A binder for this site on the penicillinase repressor from Planctomycetaceae had to cover a long, greasy, mostly helical surface while accommodating the charged and polar side chains scattered along it. Burying hydrocarbon generally pays, but burying a charge without a partner is costly.

Target sequence: MKSLTPGELEVMQVLWQHGSLKPAEILEHVERPLTNPALRSVLRVLMDKDHVTRKKQGKAFYYSAKNSAPTAFKKMTQRLAEIFCSGSSVELIAQLIKNENLSEEEVRQLQELAQEKVAEPSPPRKSRRRKS

Starting minibinder, 64 residues: PPLSPEDRELADEMRAMAEFYRQQSDDPLVRRLARVLRREPDSRESLRKRAAFFVLMAIAIRRQ

Predicted complex (target, then binder):
């Protein structure tokens, strides 16, 4: 099973930030020097891992993250909460964090976050909870 | 015990998202939480703790 390399992570970040891009446009945004063949290899790996999709528009392929950053972030948060945190118990999560090596100010800020509006997950629409 | 392949892939995705939001945020708390998430977990126990930090980071981002 393959982890994401630093180059793969950078390409994902570019696509999340900029949306649908041609390979040349992706190269313009990465800070790391990549050749076009290296980028295309990275894109193929990311598509094989279901992180990236592409569409042909005219003569070029445009690549995008399969999910937008906000959508991917919400899905990841829900998965992690379900797998590790009894679904949605944010107060329990805040108490687990008290066992970390955090400053008193950091703990107070986290406790505030856990209490403030965690009970209201705020997608604009809640008509589709999970298609089952 | 080492992470299963499935847990390792989940950890990789979590780290990628955390790094993305670290770079986009000026909030010191978000950046601190993302820094905790930067390290690769080596056990299911450490992954559980990192997952809790990720959820709190999500809450902090939503406040913005």
């Amino acid at each position: 099973m393959k982890s994401l390399t630093p180059g793969e992570l950078e390409v994902m970040q570019v696509l999340w930030q900029h949306g649908s891009l041609k390979p040349a446009e992706i190269l313009e945004h990465v800070e790391r020097p990549l050749t076009n063949p290296a980028l295309r290899s990275v894109l193929r790996v990311l598509m094989d891992k279901d992180h990236v999709t592409r569409k042909k528009q005219g003569k070029a392929f445009y690549y995008s993250a399969k999910n937008s950053a906000p959508t991917a972030f919400k899905k990841m948060t829900q998965r992690l909460a379900e797998i590790f945190c009894s679904g949605s118990s944010v107060e329990l999560i805040a108490q687990l964090i008290k066992n970390e090596n955090l400053s008193e100010e950091e703990v107070r800020q986290l406790q505030e976050l856990a209490q403030e509006k965690v009970a209201e997950p705020s997608p604009p629409r809640k008509s589709r909870r999970r298609k089952s | 015990p080492p992470l299963s392949p499935e847990d390792r892939e989940l950890a990789d995705e979590m780290r990628a998202m955390a790094e993305f939001y670290r770079q986009q945020s000026d909030d010191p708390l978000v950046r601190r939480l993302a820094r905790v998430l930067r390290r690769e977990p080596d056990s299911r126990e450490s992954l559980r703790k990192r997952a809790a930090f990720f959820v709190l980071m999500a809450i902090a981002i939503r406040r913005q």

In the starting model, binder helix 1 lay against the target's N-terminal region and its A69 to F84 stretch, helix 2 sat near target E106 to L113, and helix 3 bridged those latter two areas. All structures and binding outcomes here were computed, not measured. Each mutant was built on the best design so far, called the reference, and every change was in the binder.

## Mutant 1

As a variant of the starting design, F20Q+F54Q+A60N was predicted to be a far weaker binder. Binder F20 had rested on target W16, Q17 and A69, F54 on target F73, M76, T77 and L80, and A60 on target L113. The mutant could not be placed reliably. Putting amides against so much hydrophobic surface was a plausible cause, though no single change could be blamed.

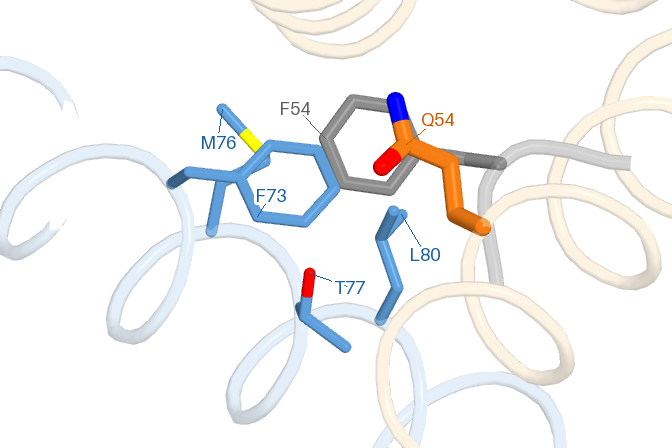
F54Q beside target F73, M76, T77 and L80, with the old side chain gray, the new one orange and target residues blue. Only one of the repeated predictions is pictured each time, with dashes for its possible hydrogen bonds; the text follows the consensus of the predictions, so the two can differ.

## Mutant 2

With F53Y+A58E+I61S, predicted binding improved. Binder position 53 moved from target E100 to L96, E58 kept alanine's contacts with target F73 and T77, and S61 gave up isoleucine's contact with F73. Elsewhere, binder R48 gained a hydrogen bond to target Q95, and binder L10 reached target I83. Helix 3 may have seated better. All three changes entered the reference.

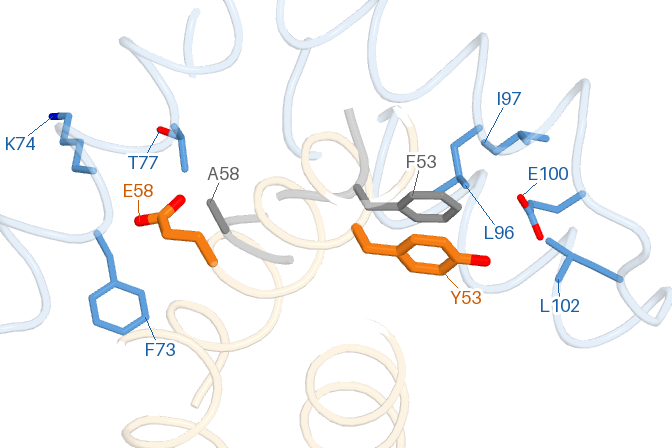
A58E and F53Y with target F73, T77, L96 and E100.

## Mutant 3

Y21R+E58L+I59R showed diminished binding in the prediction. Binder R21 still touched target F73, but L58 lost target T77. Binder R59 hydrogen-bonded to the backbone of target L113 while sitting close to the positive charge of target K117. Repulsion there may have contributed, as may the loss of polar links to target Q95 and E100. The reference stayed.

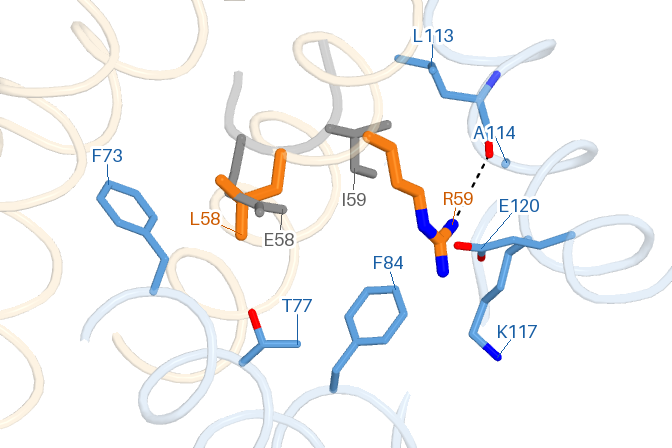
I59R and E58L with target F73, T77, L113 and K117.

## Mutant 4

R38E+M57F+E58A left the modelled hold on the target looser. Binder position 38 had no stable contact either way, and F57 met target F73 as methionine had. Binder A58 kept F73 but lost target T77, suggesting that the longer glutamate was useful, although the extra bulk at 57 could also have mattered. Nothing was kept.

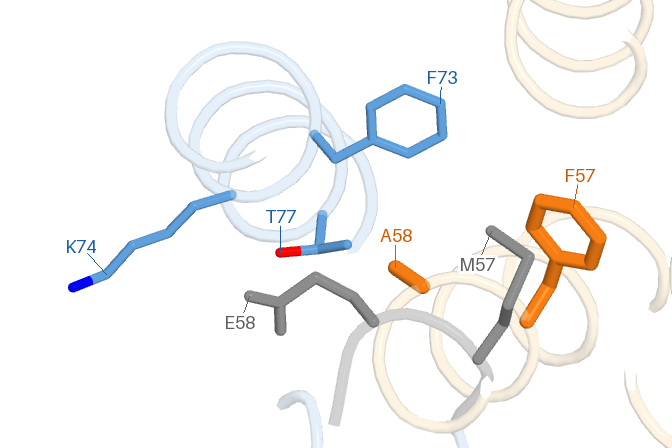
E58A and M57F near target F73, K74 and T77.

## Mutant 5

A16R+F20Y+R62A was predicted to bind about as well as the reference. Binder R16 added target P6 to the existing L9 contact, and Y20 added target Q13. Shortening binder R62 removed both a salt bridge to target E120 and a like-charge approach to target K117. Gains and losses may have cancelled, and the reference stood.

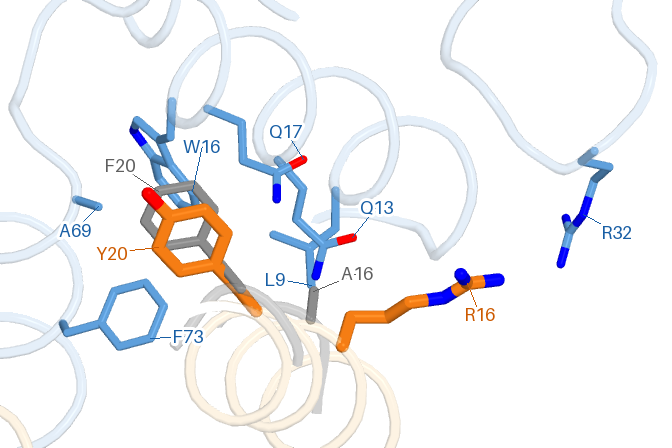
F20Y and A16R with target L9, Q13, W16 and A69.

## Mutant 6

For E9A+M17Y+L56A, computed binding was essentially unaffected. Binder E9 had only grazed target S3. Y17 kept target F73 and M76 and extended to L9, W16 and A72, whereas binder A56 lost target I93 and L113, retaining L110. Fuller packing on helix 1 perhaps offset thinner packing on helix 3. These changes were not adopted.

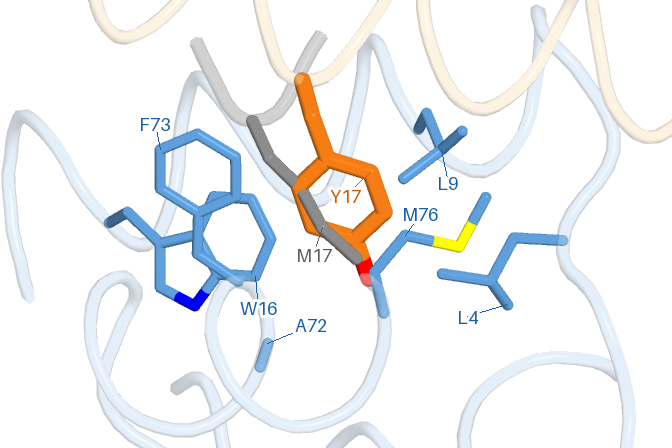
M17Y among target L9, W16, A72, F73 and M76.

## Mutant 7

A16R+I59R showed enhanced predicted binding. Binder R16 again lay against target P6 and L9. R59 ran along target I93, L113 and A114 and hydrogen-bonded to the backbones of L113 and A114, without the approach to K117 seen in mutant 3. Arginine can suit such a spot, laying its hydrocarbon stem on nonpolar residues while its tip finds carbonyl oxygens. Neither change was tested alone, and both joined the reference.

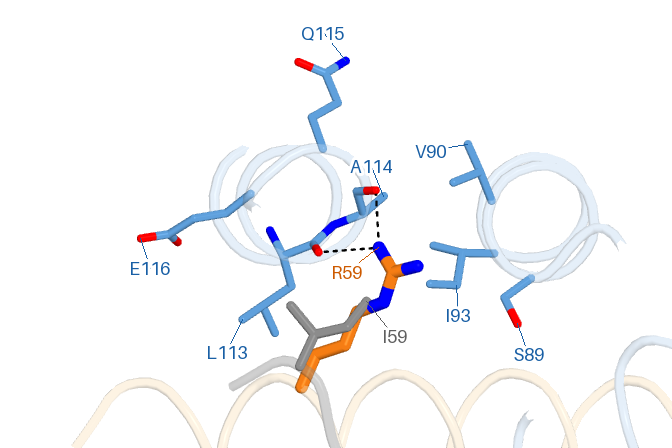
I59R beside target I93, L113 and A114.

## Mutant 8

Q24R+K49R left the predicted hold far looser. Binder R24 turned a marginal contact with target Q17 into a hydrogen bond. Binder K49, however, had lain across target L96 and formed a salt bridge with E100, and arginine moved to target L92 and Q95 instead. That relocation, with reduced packing on target I83 and F84, seemed the likelier problem. The mutant was dropped.

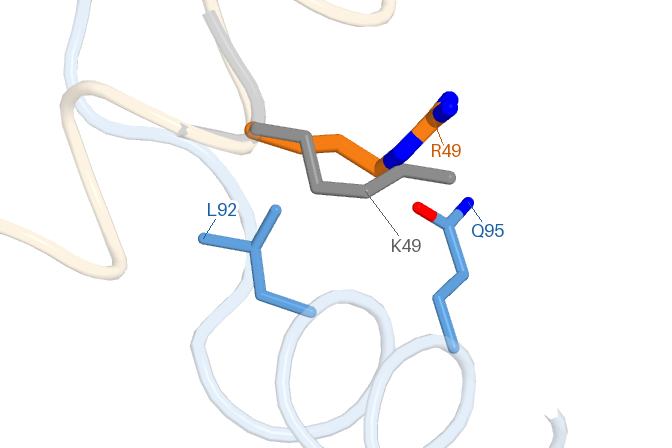
K49R near target L92 and Q95, with the old binder superimposed on the new pose.

## Mutant 9

Relative to the reference, R16S+E58L+R62E was a weaker binder by prediction. Binder S16 lost target P6, and helix 1 also shed contacts with target S3 and Q17. Binder L58 gained packing against target K74, and E62 formed a salt bridge to the same lysine, but these additions apparently did not compensate. The reference was unchanged.

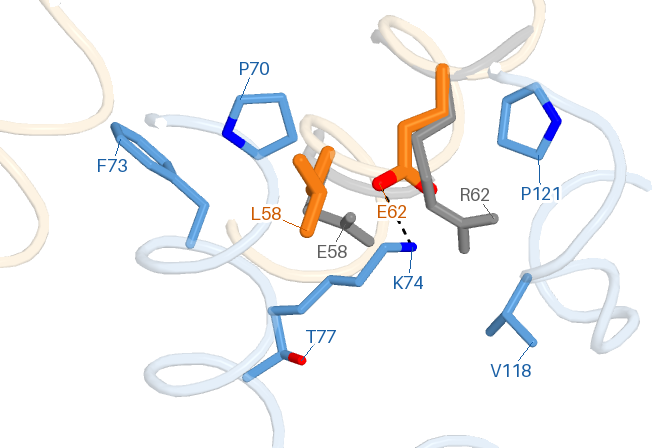
E58L and R62E with target F73, K74 and T77.

## Mutant 10

With M14W+L56V+R63Y, predicted binding suffered badly. Binder M14 had touched target L80, L56 had nestled among target I93, L110 and L113, and R63 had leaned on L113. No trustworthy arrangement emerged for the mutant, so crowding by tryptophan or valine's poorer fit in a helix remained guesses. None of it was retained.

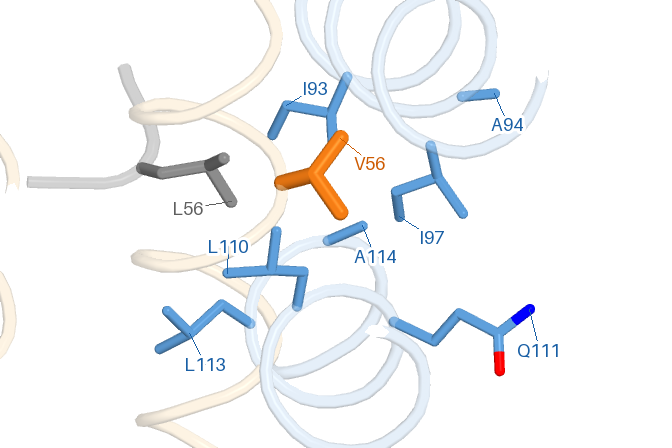
L56V near target I93, L110 and L113, with the variant superimposed on the earlier design's pose.

## Mutant 11

For R16S+R48K+K49R, modelled binding was diminished. Binder K48 preserved the contacts with target F84, L92 and Q95, and binder R49 this time kept the salt bridge to target E100, so the helix 3 contacts explained little. As in mutant 9, S16 lost target P6 and binder E13 lost its hydrogen bond to target S3, hinting at a cost on helix 1. The reference remained.

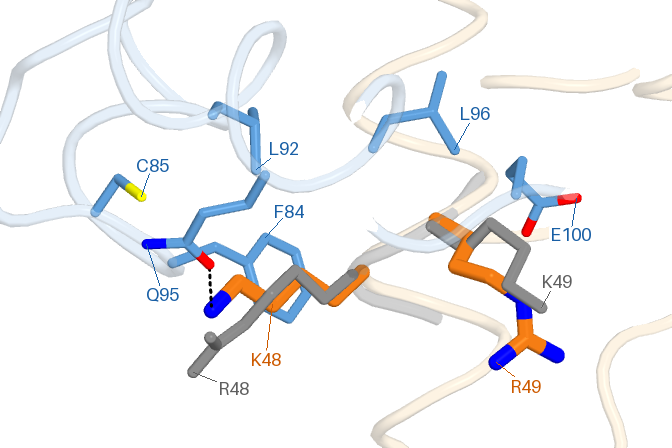
R48K and K49R with target F84, L92, Q95, L96 and E100.

## Mutant 12

L10Y+M17L left the computed grip much looser. Binder Y10 added target R79 to its contacts with L80, I83 and F84, while L17 traded target L9 and F73 for W16. The binder shifted, and its E13 lost polar links to target S3 and R79. Either new shape could have displaced helix 1, and both were discarded.

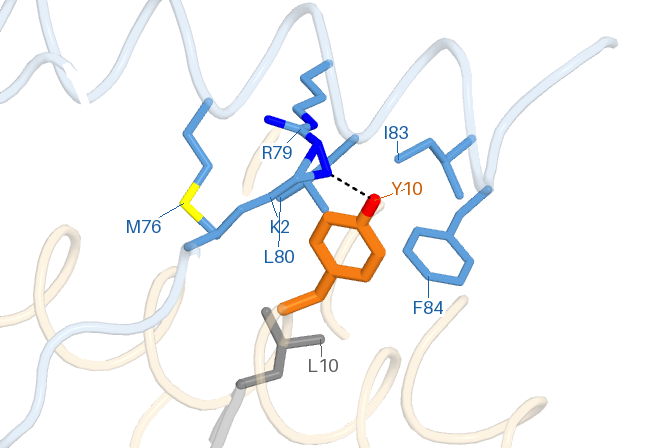
L10Y beside target R79, L80, I83 and F84.

## Mutant 13

A52V+Y53E+M57F was expected to be a far weaker binder than the reference. Binder A52 had fitted against target L92 and L96, whereas valine met S89 instead, as though short of room. E53 put an acid beside target L96, where a ring had been, and F57 stayed on target F73. Both crowding and misplaced charge were plausible. Nothing was carried forward.

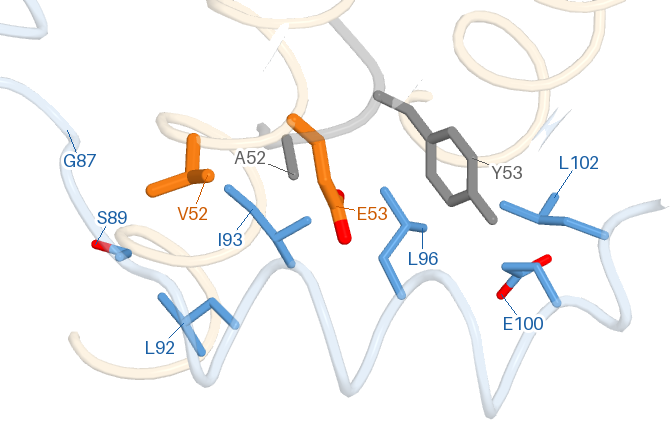
A52V and Y53E with target S89, L92, L96 and E100.

## Mutant 14

With L33A+R48A, modelled binding fell sharply. Binder L33 had only brushed target L110 and L113, and alanine made no lasting contact. Binder A48 kept target F84 but lost L92 and the hydrogen bond to Q95. Binder L56 also slipped off target I93 and L113, suggesting a wider loosening of helix 3. The reference stood.

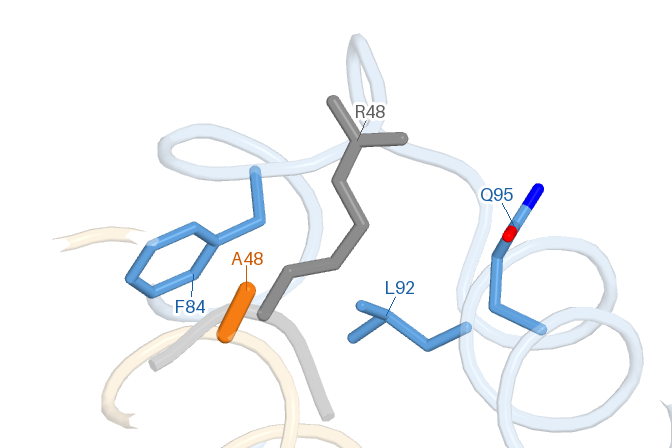
R48A beside target F84, L92 and Q95.

## Mutant 15

R32H+R48L+R59A showed greatly diminished predicted binding. Binder H32 lost a hydrogen bond to target Q109, L48 retained only target F84, and A59 exchanged arginine's packing and backbone hydrogen bonds for a contact with target K117. The arginines' reach and hydrogen bonding probably mattered, though their shares could not be separated. All three stayed in the reference.

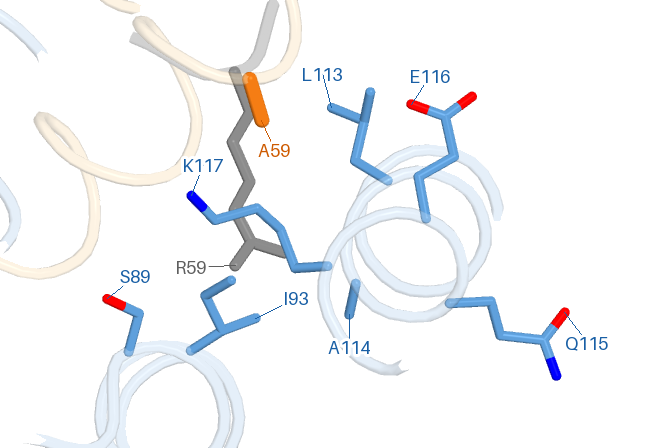
R59A with target I93, L113, A114 and K117.

## Mutant 16

L10Y+E13F made the predicted hold far looser. Binder Y10 left target I83 and F84 for M76 and R79. Binder F13 touched target M76 and L80 but could not reproduce glutamate's hydrogen bond to target S3 or salt bridge to R79. The added rings seemed a poor trade for those interactions, and neither was kept.

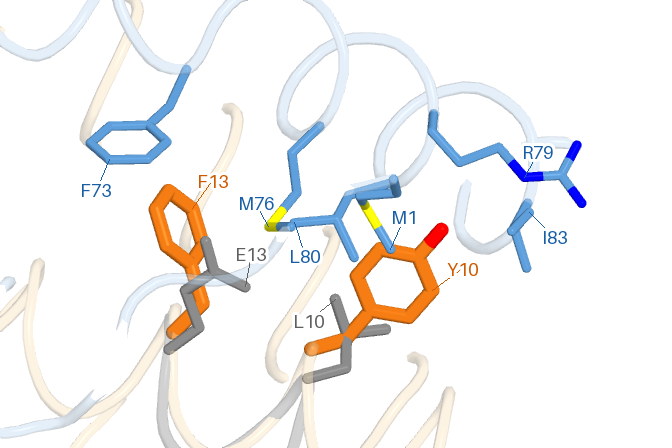
L10Y and E13F near target M76, R79, L80 and I83, with the old binder superimposed on the new pose.

## Mutant 17

As a variant of the reference, M17I+Q24R+R62K was predicted to be a stronger binder. Binder I17 kept target F73 and M76 and exchanged L9 for W16 and A72. R24 again hydrogen-bonded to target Q17, while position 62 remained without a stable partner. The pose shifted, with binder E13 releasing target S3 and R79 and binder E9 forming a salt bridge to target K49. A better seat for helix 1 was a reasonable inference, and this mutant became the reference.

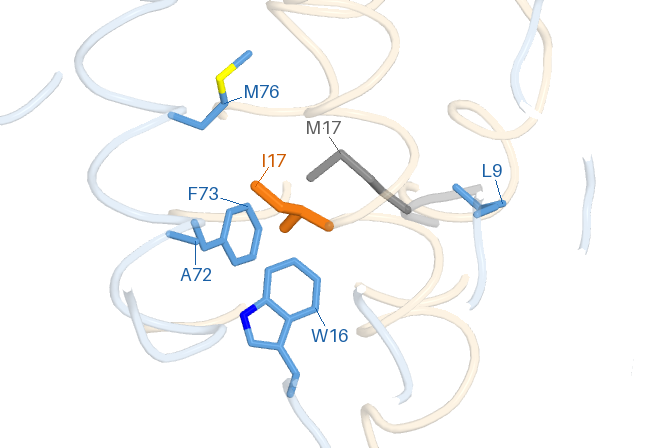
M17I among target L9, W16, A72, F73 and M76.

## The resulting design

Mutant 17 was the best overall, with far better predicted binding than the start. It carried A16R+M17I+Q24R+F53Y+A58E+I59R+I61S+R62K.

Final sequence: PPLSPEDRELADEMRRIAEFYRQRSDDPLVRRLARVLRREPDSRESLRKRAAYFVLMERASKRQ

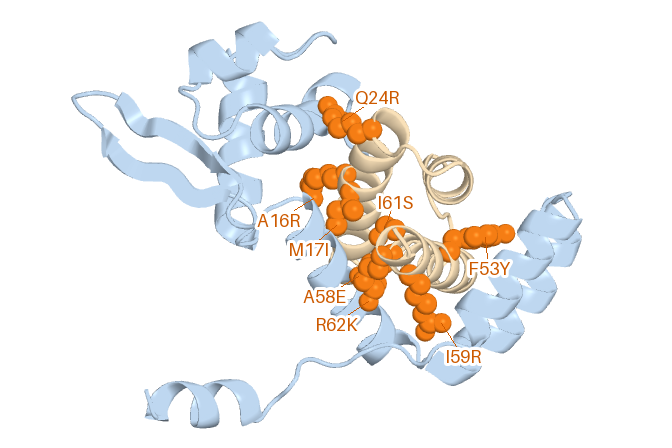
The final complex, with the target pale blue, the binder pale orange and side chains that differ from the start as orange spheres.

Because changes always came in groups, preferences at single positions remained inferences. The predictions favored a hydrophobic center, with binder L10, M14, I17, F20 and F54 covering target W16 and the F73 to I83 face, and binder L56 against target I93, L110 and L113. Tyrosine at 17 or 20 and alanine at 56 were tolerated in combination. Near target L92 and L96, the favored binder residues were a small alanine at 52 and an aromatic tyrosine at 53.

Around that center, the predictions favored long side chains with charged tips: binder R16 by target L9 and W16, R48 across target F84 and L92, E58 by target F73 and T77, and R59 at the backbone of target L113. Binder E13, finally hydrogen-bonded to target H51, and binder K49 also looked worth keeping. The changes to avoid, seen only in mutants with weaker predicted binding, included aromatic rings at binder 10, 13, 14 or 57, amides at 20 and 54, arginine at 49, valine at 52, an acid at 53, and shortening the arginines at 16, 48 or 59.